# Nanobody substitutions against a basic face of the ribonuclease P protein

The site on this target, the ribonuclease P protein component from Bacillota, posed a mixed chemical problem. Flexible arginines and lysines lay among hydrophobic side chains and exposed strand backbone, so a binder had to cover nonpolar surface while compensating polar groups for the water they lost. All structures here were computed, and the binding outcomes were predicted from them rather than measured.

Target sequence: MFELPRRRMLKRRNDFQRVYRKGRSLANRYFVLYVFESEELAGRVGFAAGKKLGCAVKRNRVKRLLRESYRLHQQELRPGVALLLVGRQAMLDVKCPVVEKAFISLGRKAGIFKKD

Starting nanobody: QVQLVESGGGLVQPGGSLRLSCAASGRSFFWYLMNWVRQPPGKGLEWVSGISQDGDSKTYADSVEGRFTIIRDNDKKMVYLQMTSLKTEDTAVYYCARTDVTDGDFGYEGQGTQVTVSS

Computed backbone of the complex, before any changes:
């Protein structure tokens, strides 16, 4: 299913800090991916867009593109990881197919997908 | 807090090779995904490559993939960019940068190192 309920979200500040401080990170032109191995936080995901990206409309669009890319592929993710996706300025100039392709490519490099 | 000092730039001919070095100081170096970014003449900053905290995961912009290699030595607090098959469009000031954990932006403090690729 492609639903992404609120309970799957990283909510607490401590949980965000654990993911970005202790997790491994990879980046491409469009976003940074943090991967944290944790039974406690397994299956959780967070999306962020910094204030340097511009107004709330621009930041919400960036988060929506990241969320949509994650949502469409969440069933392909391996267990035991928490993810944080942080959008970069280059996302302001692209649409969903570009971000989705970048998510798959970076996720494969990060080893976040189930093995075949 | 981490300080970053770049070196190793110079003038090279197309097809040439060059290795850039980034010396880091500060104990938080190990927390950051490290990047190389560049600023071509008259243009904005452009992301070139990134390397994970442990050095095992490396990513590259499409324009440099297959030609550049990012390397990280955590014991020496060094980041390197090995450049081969250089092209005139690689001409830029190159900066070593950490990834800002809150907005994904680039934190750089050095003056950069000039790479000029010209016949």
């Amino acid at each position: 299913m492609f639903e992404l309920p609120r309970r799957r979200m990283l909510k607490r500040r401590n949980d965000f800090q654990r993911v970005y401080r202790k997790g491994r990170s990879l980046a491409n032109r469009y976003f940074v991916l943090y991967v944290f191995e944790s039974e406690e936080l397994a299956g959780r995901v967070g999306f962020a867009a910094g204030k340097k990206l511009g107004c709330a409309v621009k930041r919400n669009r960036v988060k929506r593109l990241l969320r949509e890319s994650y949502r469409l592929h969440q069933q392909e993710l391996r267990p035991g990881v928490a993810l944080l996706l942080v959008g970069r300025q280059a996302m302001l100039d692209v649409k969903c197919p570009v971000v989705e392709k970048a998510f798959i490519s970076l996720g494969r490099k990060a080893g976040i997908f189930k093995k075949d | 807090q981490v300080q970053l000092v770049e070196s190793g730039g110079g003038l090279v001919q197309p097809g040439g090779s060059l290795r850039l070095s980034c010396a880091a100081s500060g104990r938080s170096f190990f927390w950051y995904l490290m990047n190389w970014v560049r600023q071509p003449p008259g243009k904005g900053l452009e992301w070139v490559s990134g390397i994970s905290q442990d050095g095992d995961s490396k990513t590259y912009a499409d324009s440099v993939e297959g030609r550049f290699t990012i390397i990280r030595d955590n014991d020496k607090k060094m980041v390197y960019l090995q450049m081969t098959s250089l092209k005139t469009e690689d001409t830029a000031v190159y900066y070593c940068a950490r990834t800002d954990v809150t907005d994904g932006d680039f934190g750089y403090e050095g003056q950069g190192t000039q790479v000029t690729v010209s016949s």

Numbering is sequential along each chain and follows no antibody scheme. Each mutant was compared with the parent sequence, meaning the best design up to that point.

## 1. V101P

Binder V101 rested against target Y20. Adding V101P was predicted to make binding tighter. Proline kept that contact and gained a backbone hydrogen bond to target Y34, although binder Q53 lost its bond to the backbone of target S25. The ring may have restrained the loop in a useful shape. V101P was carried forward.

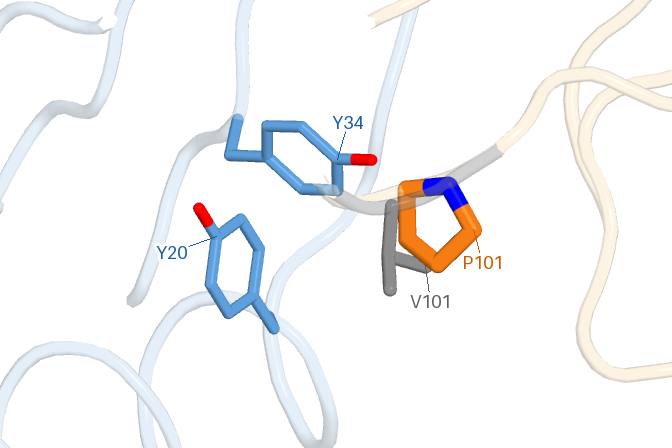
V101P beside target Y20 and Y34, with the old side chain gray, the new one orange and target residues blue. The close-ups each come from a single predicted structure, whose polar contacts are dashed; the text counts only contacts that most of the models share.

## 2. T59A

Binder T59 lay against target A27 and hydrogen-bonded to its backbone. Placed in the parent sequence, T59A shifted predicted binding sharply for the worse. No reliable complex emerged. Alanine lacks a hydroxyl, so it probably left the target strand without a polar partner.

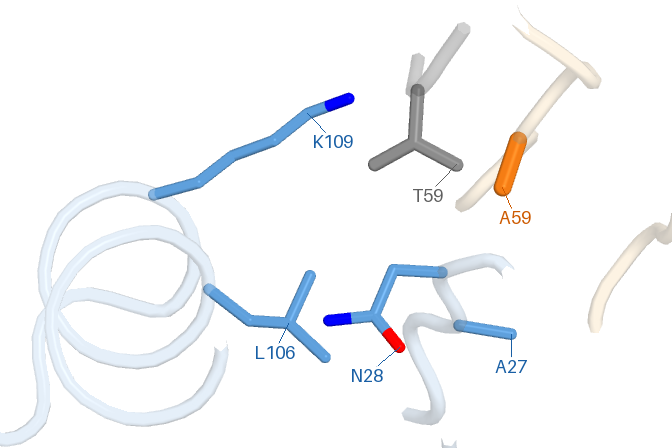
T59A with target A27, N28, L106 and K109.

## 3. T99D

Binder T99 formed a hydrogen bond with target R88. T99D was a large predicted loss for binding. The mutant could not be placed with confidence, leaving no contacts to explain the result. Aspartate can pair with arginine, but in this background the pairing may not have repaid the cost of burying a charge.

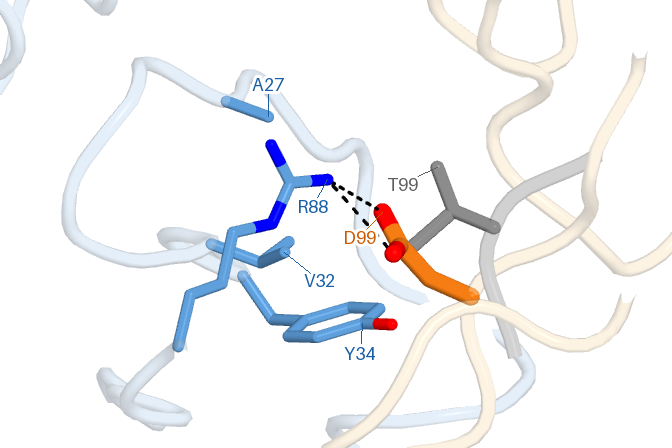
T99D with target A27, V32, Y34 and R88.

## 4. N35T/S52A/F106M

Binder N35 and S52 grazed target R88 and S25, respectively, while binder F106 leaned on that same arginine. The complex bearing N35T/S52A/F106M was predicted to be much looser than the parent's. Its geometry was uncertain. Losing an aromatic face beside arginine was a plausible cause, but the three substitutions were not separated.

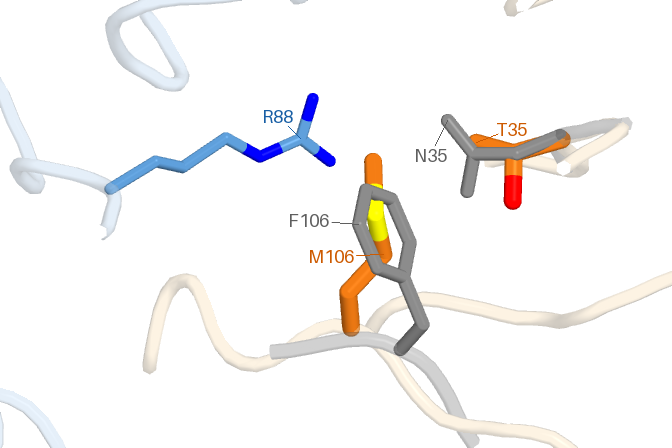
F106M and N35T near target R88, with the mutant laid onto the parent's pose.

## 5. S57W

Binder S57 contacted target L26. With S57W, the binder was expected to bind far more tightly. Tryptophan spread across target R24, S25, L26, V35 and A110. Binder D54 and D56 gained salt bridges to target R24, and binder Q53 recovered its bond to the target S25 backbone. The indole probably covered nonpolar surface beyond serine's reach and settled the neighboring loop. S57W joined the parent sequence.

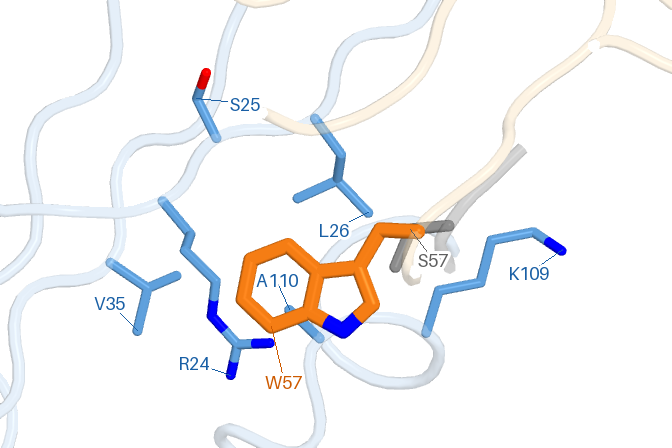
S57W with target R24, S25, L26, V35, K109 and A110.

## 6. S52D

Binder S52 made only glancing contact with target S25. Adding S52D was predicted to weaken binding greatly. The model gave no dependable arrangement of the chains. There may have been too little room or water for a carboxylate, particularly in a binder loop already carrying D54 and D56.

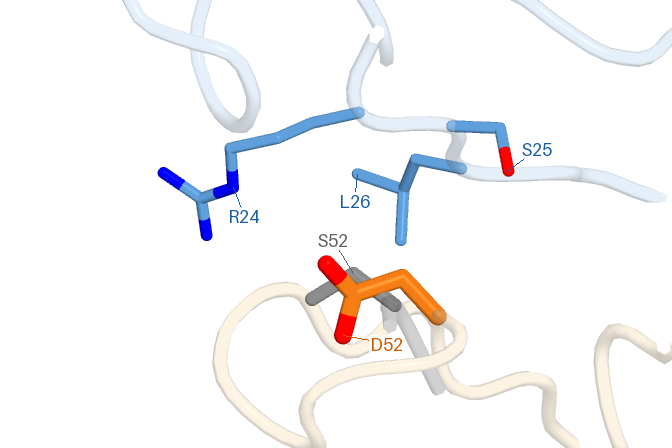
S52D with target R24, S25 and L26.

## 7. W31Y/T102E/G107V

Binder W31 lay against target R21, binder T102 brushed target Y20, A48 and V86, and binder G107 had no lasting contact. In the parent sequence, W31Y/T102E/G107V shifted predicted binding favorably. E102 hydrogen-bonded to target Q17 and packed against target Y20, whereas Y31 only skimmed target R21 and V107 remained unengaged. Glutamate's longer reach offered one explanation, though no mutant isolated it. All three were carried forward.

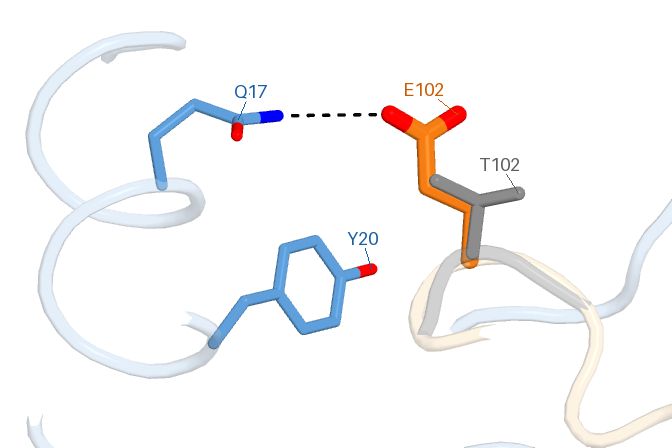
T102E with target Q17 and Y20.

## 8. Y31D/N35D/Q53H

Binder Y31 and N35 lightly touched target R21 and R88, respectively. Binder Q53 rested on target R24 and hydrogen-bonded to both backbone and side chain of target S25. Y31D/N35D/Q53H was a heavy loss for computed binding. D35 gained a salt bridge to target R88 and binder L33 reached target A27, but neither D31 nor H53 held a contact, and binder D54 stopped packing against target R24. The losses, including glutamine's hydrogen bonds, probably outweighed the new charge pair.

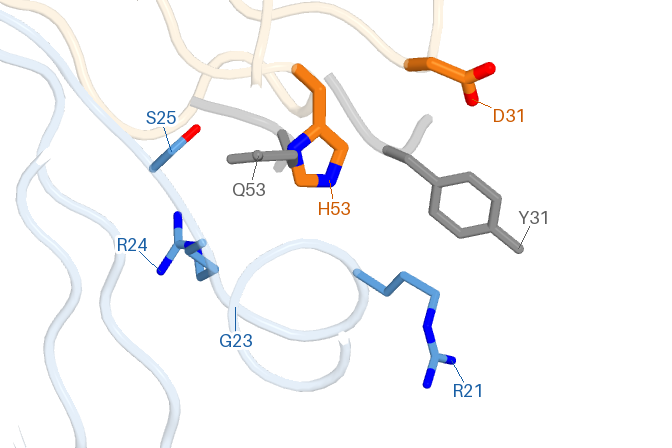
Q53H and Y31D with target R21, G23, R24 and S25.

## 9. Y31W/L33I/V107D

Binder Y31 skimmed target R21, binder L33 sat against target L26 and V32, and binder V107 had no regular partner. The modelled complex bearing Y31W/L33I/V107D was likely far looser than the parent's. No trustworthy pose was obtained. Earlier parents had accommodated W31, which cast more suspicion on the other two substitutions without distinguishing them.

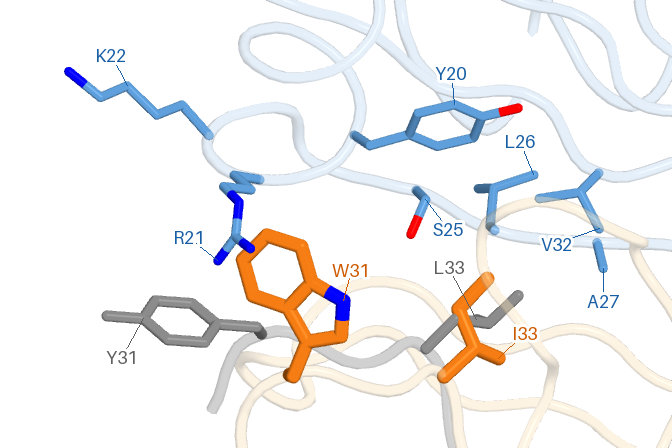
L33I and Y31W with target Y20, R21, S25, L26 and V32.

## 10. N35V

Binder N35 lay just within reach of target R88. With N35V, the binder was expected to bind about as tightly. Valine made no persistent contact. Binder L33 and F106 gained packing against target A27 while binder T59 lost it, and binder T99 lost its bond to target R88. These changes may have cancelled out. The parent sequence kept N35.

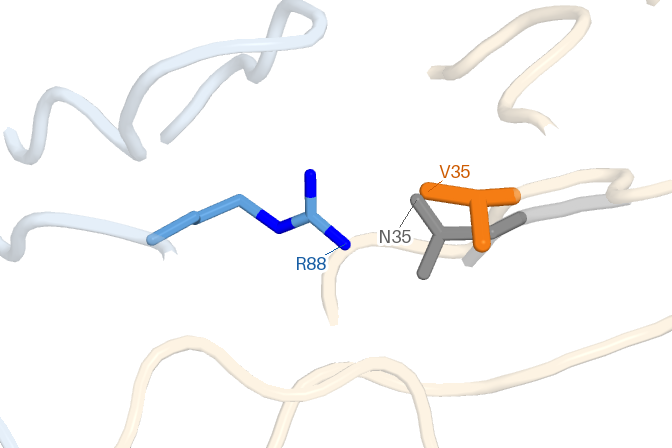
N35V with target R88.

## 11. T99D

Binder T99 still hydrogen-bonded to target R88, now in a parent carrying S57W and W31Y/T102E/G107V. Adding T99D was predicted to leave binding essentially unchanged. Target R88 gained a salt bridge from D99 and a hydrogen bond from binder N35, but lost its bond to the binder G104 backbone. Binder D103 and D105 gained packing on target G50 and K52, respectively, while binder D54 lost its packing on target R24.

The contrast with mutant 3 suggested that the more extensive interface could accommodate the charge, though only by trading interactions. T99 was retained.

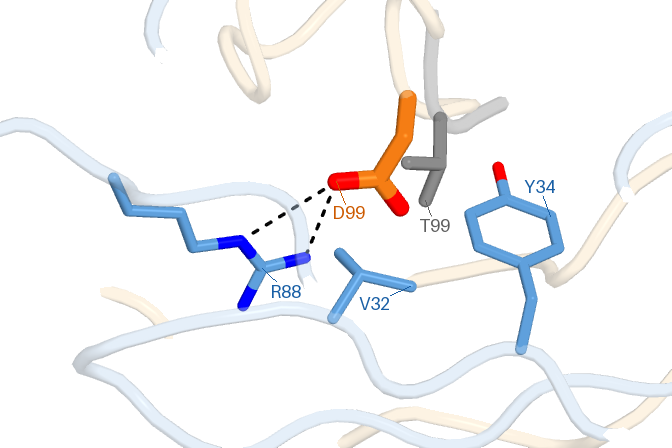
T99D with target V32, Y34 and R88.

## 12. D54A

Binder D54 lay against target R24 and formed a salt bridge with it. Introduced into the parent sequence, D54A shifted predicted binding unfavorably. Alanine made no stable contact, binder Q53 lost its hold on target R24 and the S25 backbone, and binder W47 left target A27. The charge pair probably helped position the loop as well as attracting the arginine.

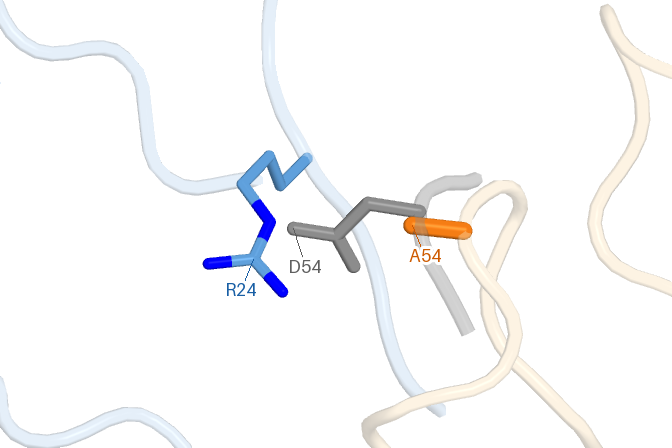
D54A with target R24.

## 13. Y31F/S52D/W57N

Binder Y31 and S52 brushed target R21 and S25, respectively, while binder W57 covered the patch around target L26. Y31F/S52D/W57N was a major predicted loss for binding. N57 retained only target L26, F31 had no steady partner, and D52 still just grazed target S25. A new salt bridge from binder E65 to target K109 did not compensate. The missing indole probably mattered, but S52D alone had already been very costly.

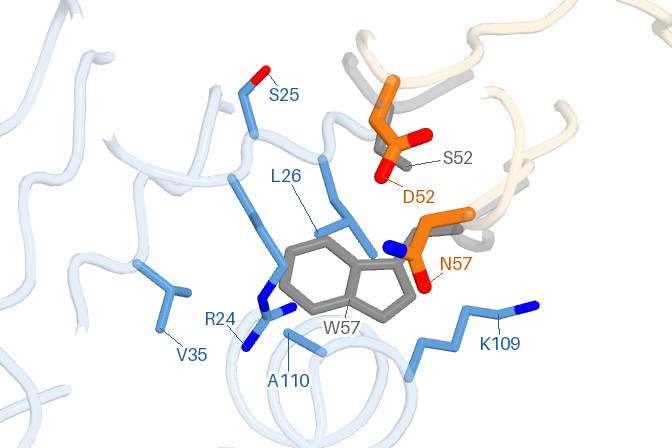
W57N and S52D with target R24, S25, L26, V35, K109 and A110.

## 14. L33I

Binder L33 nestled against target L26 and V32. The complex bearing L33I was predicted to be much looser than the parent's. Isoleucine contacted target S25 and L26 but missed V32. Binder Q53 and D54 also lost packing on target R24, as did binder W47 on target A27. Branching nearer the backbone apparently spoiled the fit despite similar size and hydrophobicity, and could have sufficed to explain mutant 9.

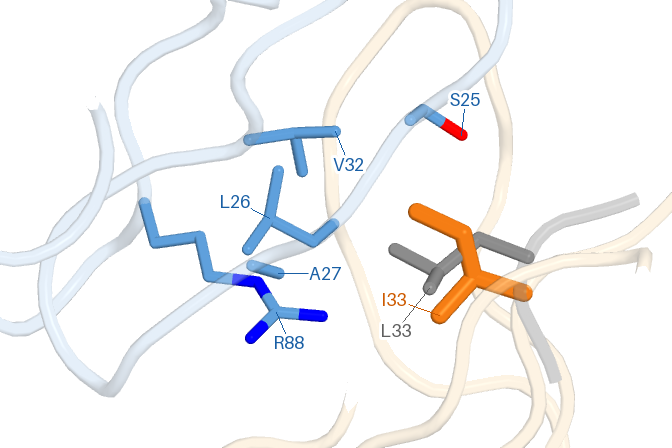
L33I with target S25, L26, A27, V32 and R88.

## 15. Y31S

Binder Y31 had only marginal contact with target R21. With Y31S, the binder was expected to bind less tightly. Serine held no contact, and binder Q53 and D54 no longer packed against target R24. The ring may have supported the adjacent binder loop, since its direct contact seemed too slight to explain the loss.

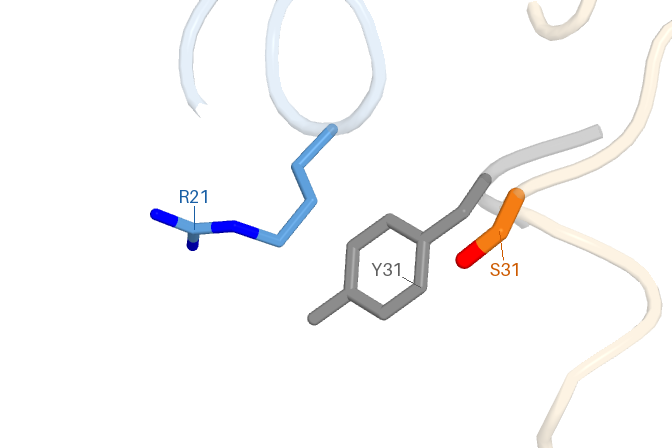
Y31S with target R21.

## 16. W57Y

Binder W57 spanned target R24, S25, L26, V35 and A110. Adding W57Y was predicted to make binding far weaker. Tyrosine reached only target R24 and L26. Binder L33 gained target A27, but binder Q53 and D54 lost packing on target R24, and the glutamine lost its bond to the target S25 backbone. A single ring was probably too small for this patch.

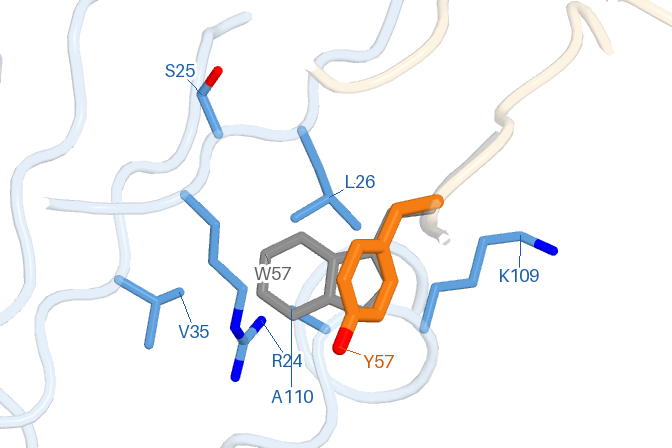
W57Y with target R24, S25, L26, V35, K109 and A110.

## 17. G104Y

Binder G104 hydrogen-bonded through its backbone to target R88. Placed in the parent sequence, G104Y shifted predicted binding strongly for the worse. Tyrosine packed against target Y20, A48 and V86, and binder D103 gained a salt bridge to target K52. However, the backbone bond disappeared, along with packing by binder W47 on target A27 and by binder Q53 and D54 on target R24. Glycine likely permitted a turn or close approach that the bulky ring prevented.

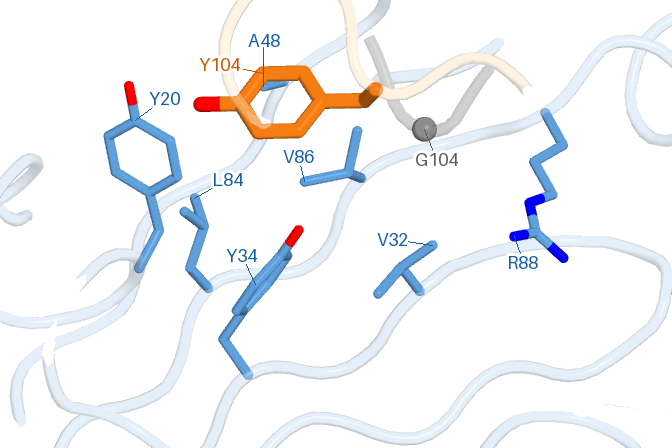
G104Y with target Y20, A48, V86 and R88.

## What the target favored

The best design was mutant 7, carrying W31Y/S57W/V101P/T102E/G107V relative to the start. Its predicted binding was far better than the starting nanobody's, and its interface was modelled with confidence.

Final sequence: QVQLVESGGGLVQPGGSLRLSCAASGRSFFYYLMNWVRQPPGKGLEWVSGISQDGDWKTYADSVEGRFTIIRDNDKKMVYLQMTSLKTEDTAVYYCARTDPEDGDFVYEGQGTQVTVSS

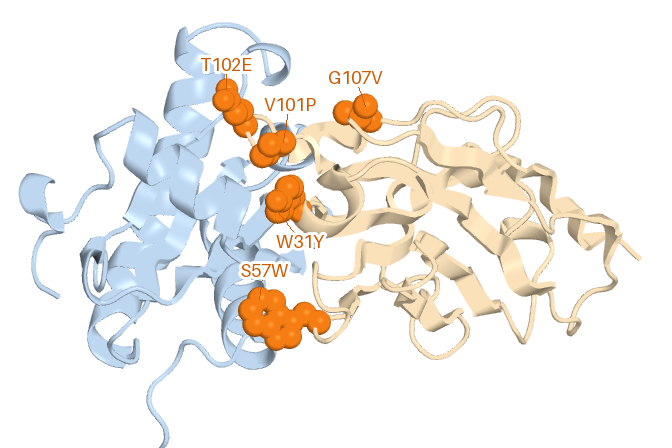
The whole final complex, with the target pale blue, the binder pale orange and side chains that differ from the start as orange spheres.

The predictions favored a close fit along the target strand from R24 to A27. On the binder, that meant a broad indole at 57, leucine at 33 reaching target V32, and threonine at 59 bonding to the target backbone. Binder Q53 supplied hydrogen bonds to target S25, binder D54 and D56 paired with target R24, and binder W47 covered target A27 to R29. Of these last four, only D54 was tested alone.

In the binder's long loop, the predictions favored proline at 101 against target Y20, and glycine at 104, which joined T99 and F106 around target R88. Binder E102 and D105 offered acidic partners to target Q17 and K52, though their separate contributions remained unknown.

The changes to avoid in the binder were smaller side chains at 57, isoleucine at 33, serine at 31, alanine at 54 or 59, and bulk at 104. Despite the target's positive charge, added acid brought no automatic benefit: aspartate was at best neutral for predicted binding at binder position 99, and strongly disfavored at 52.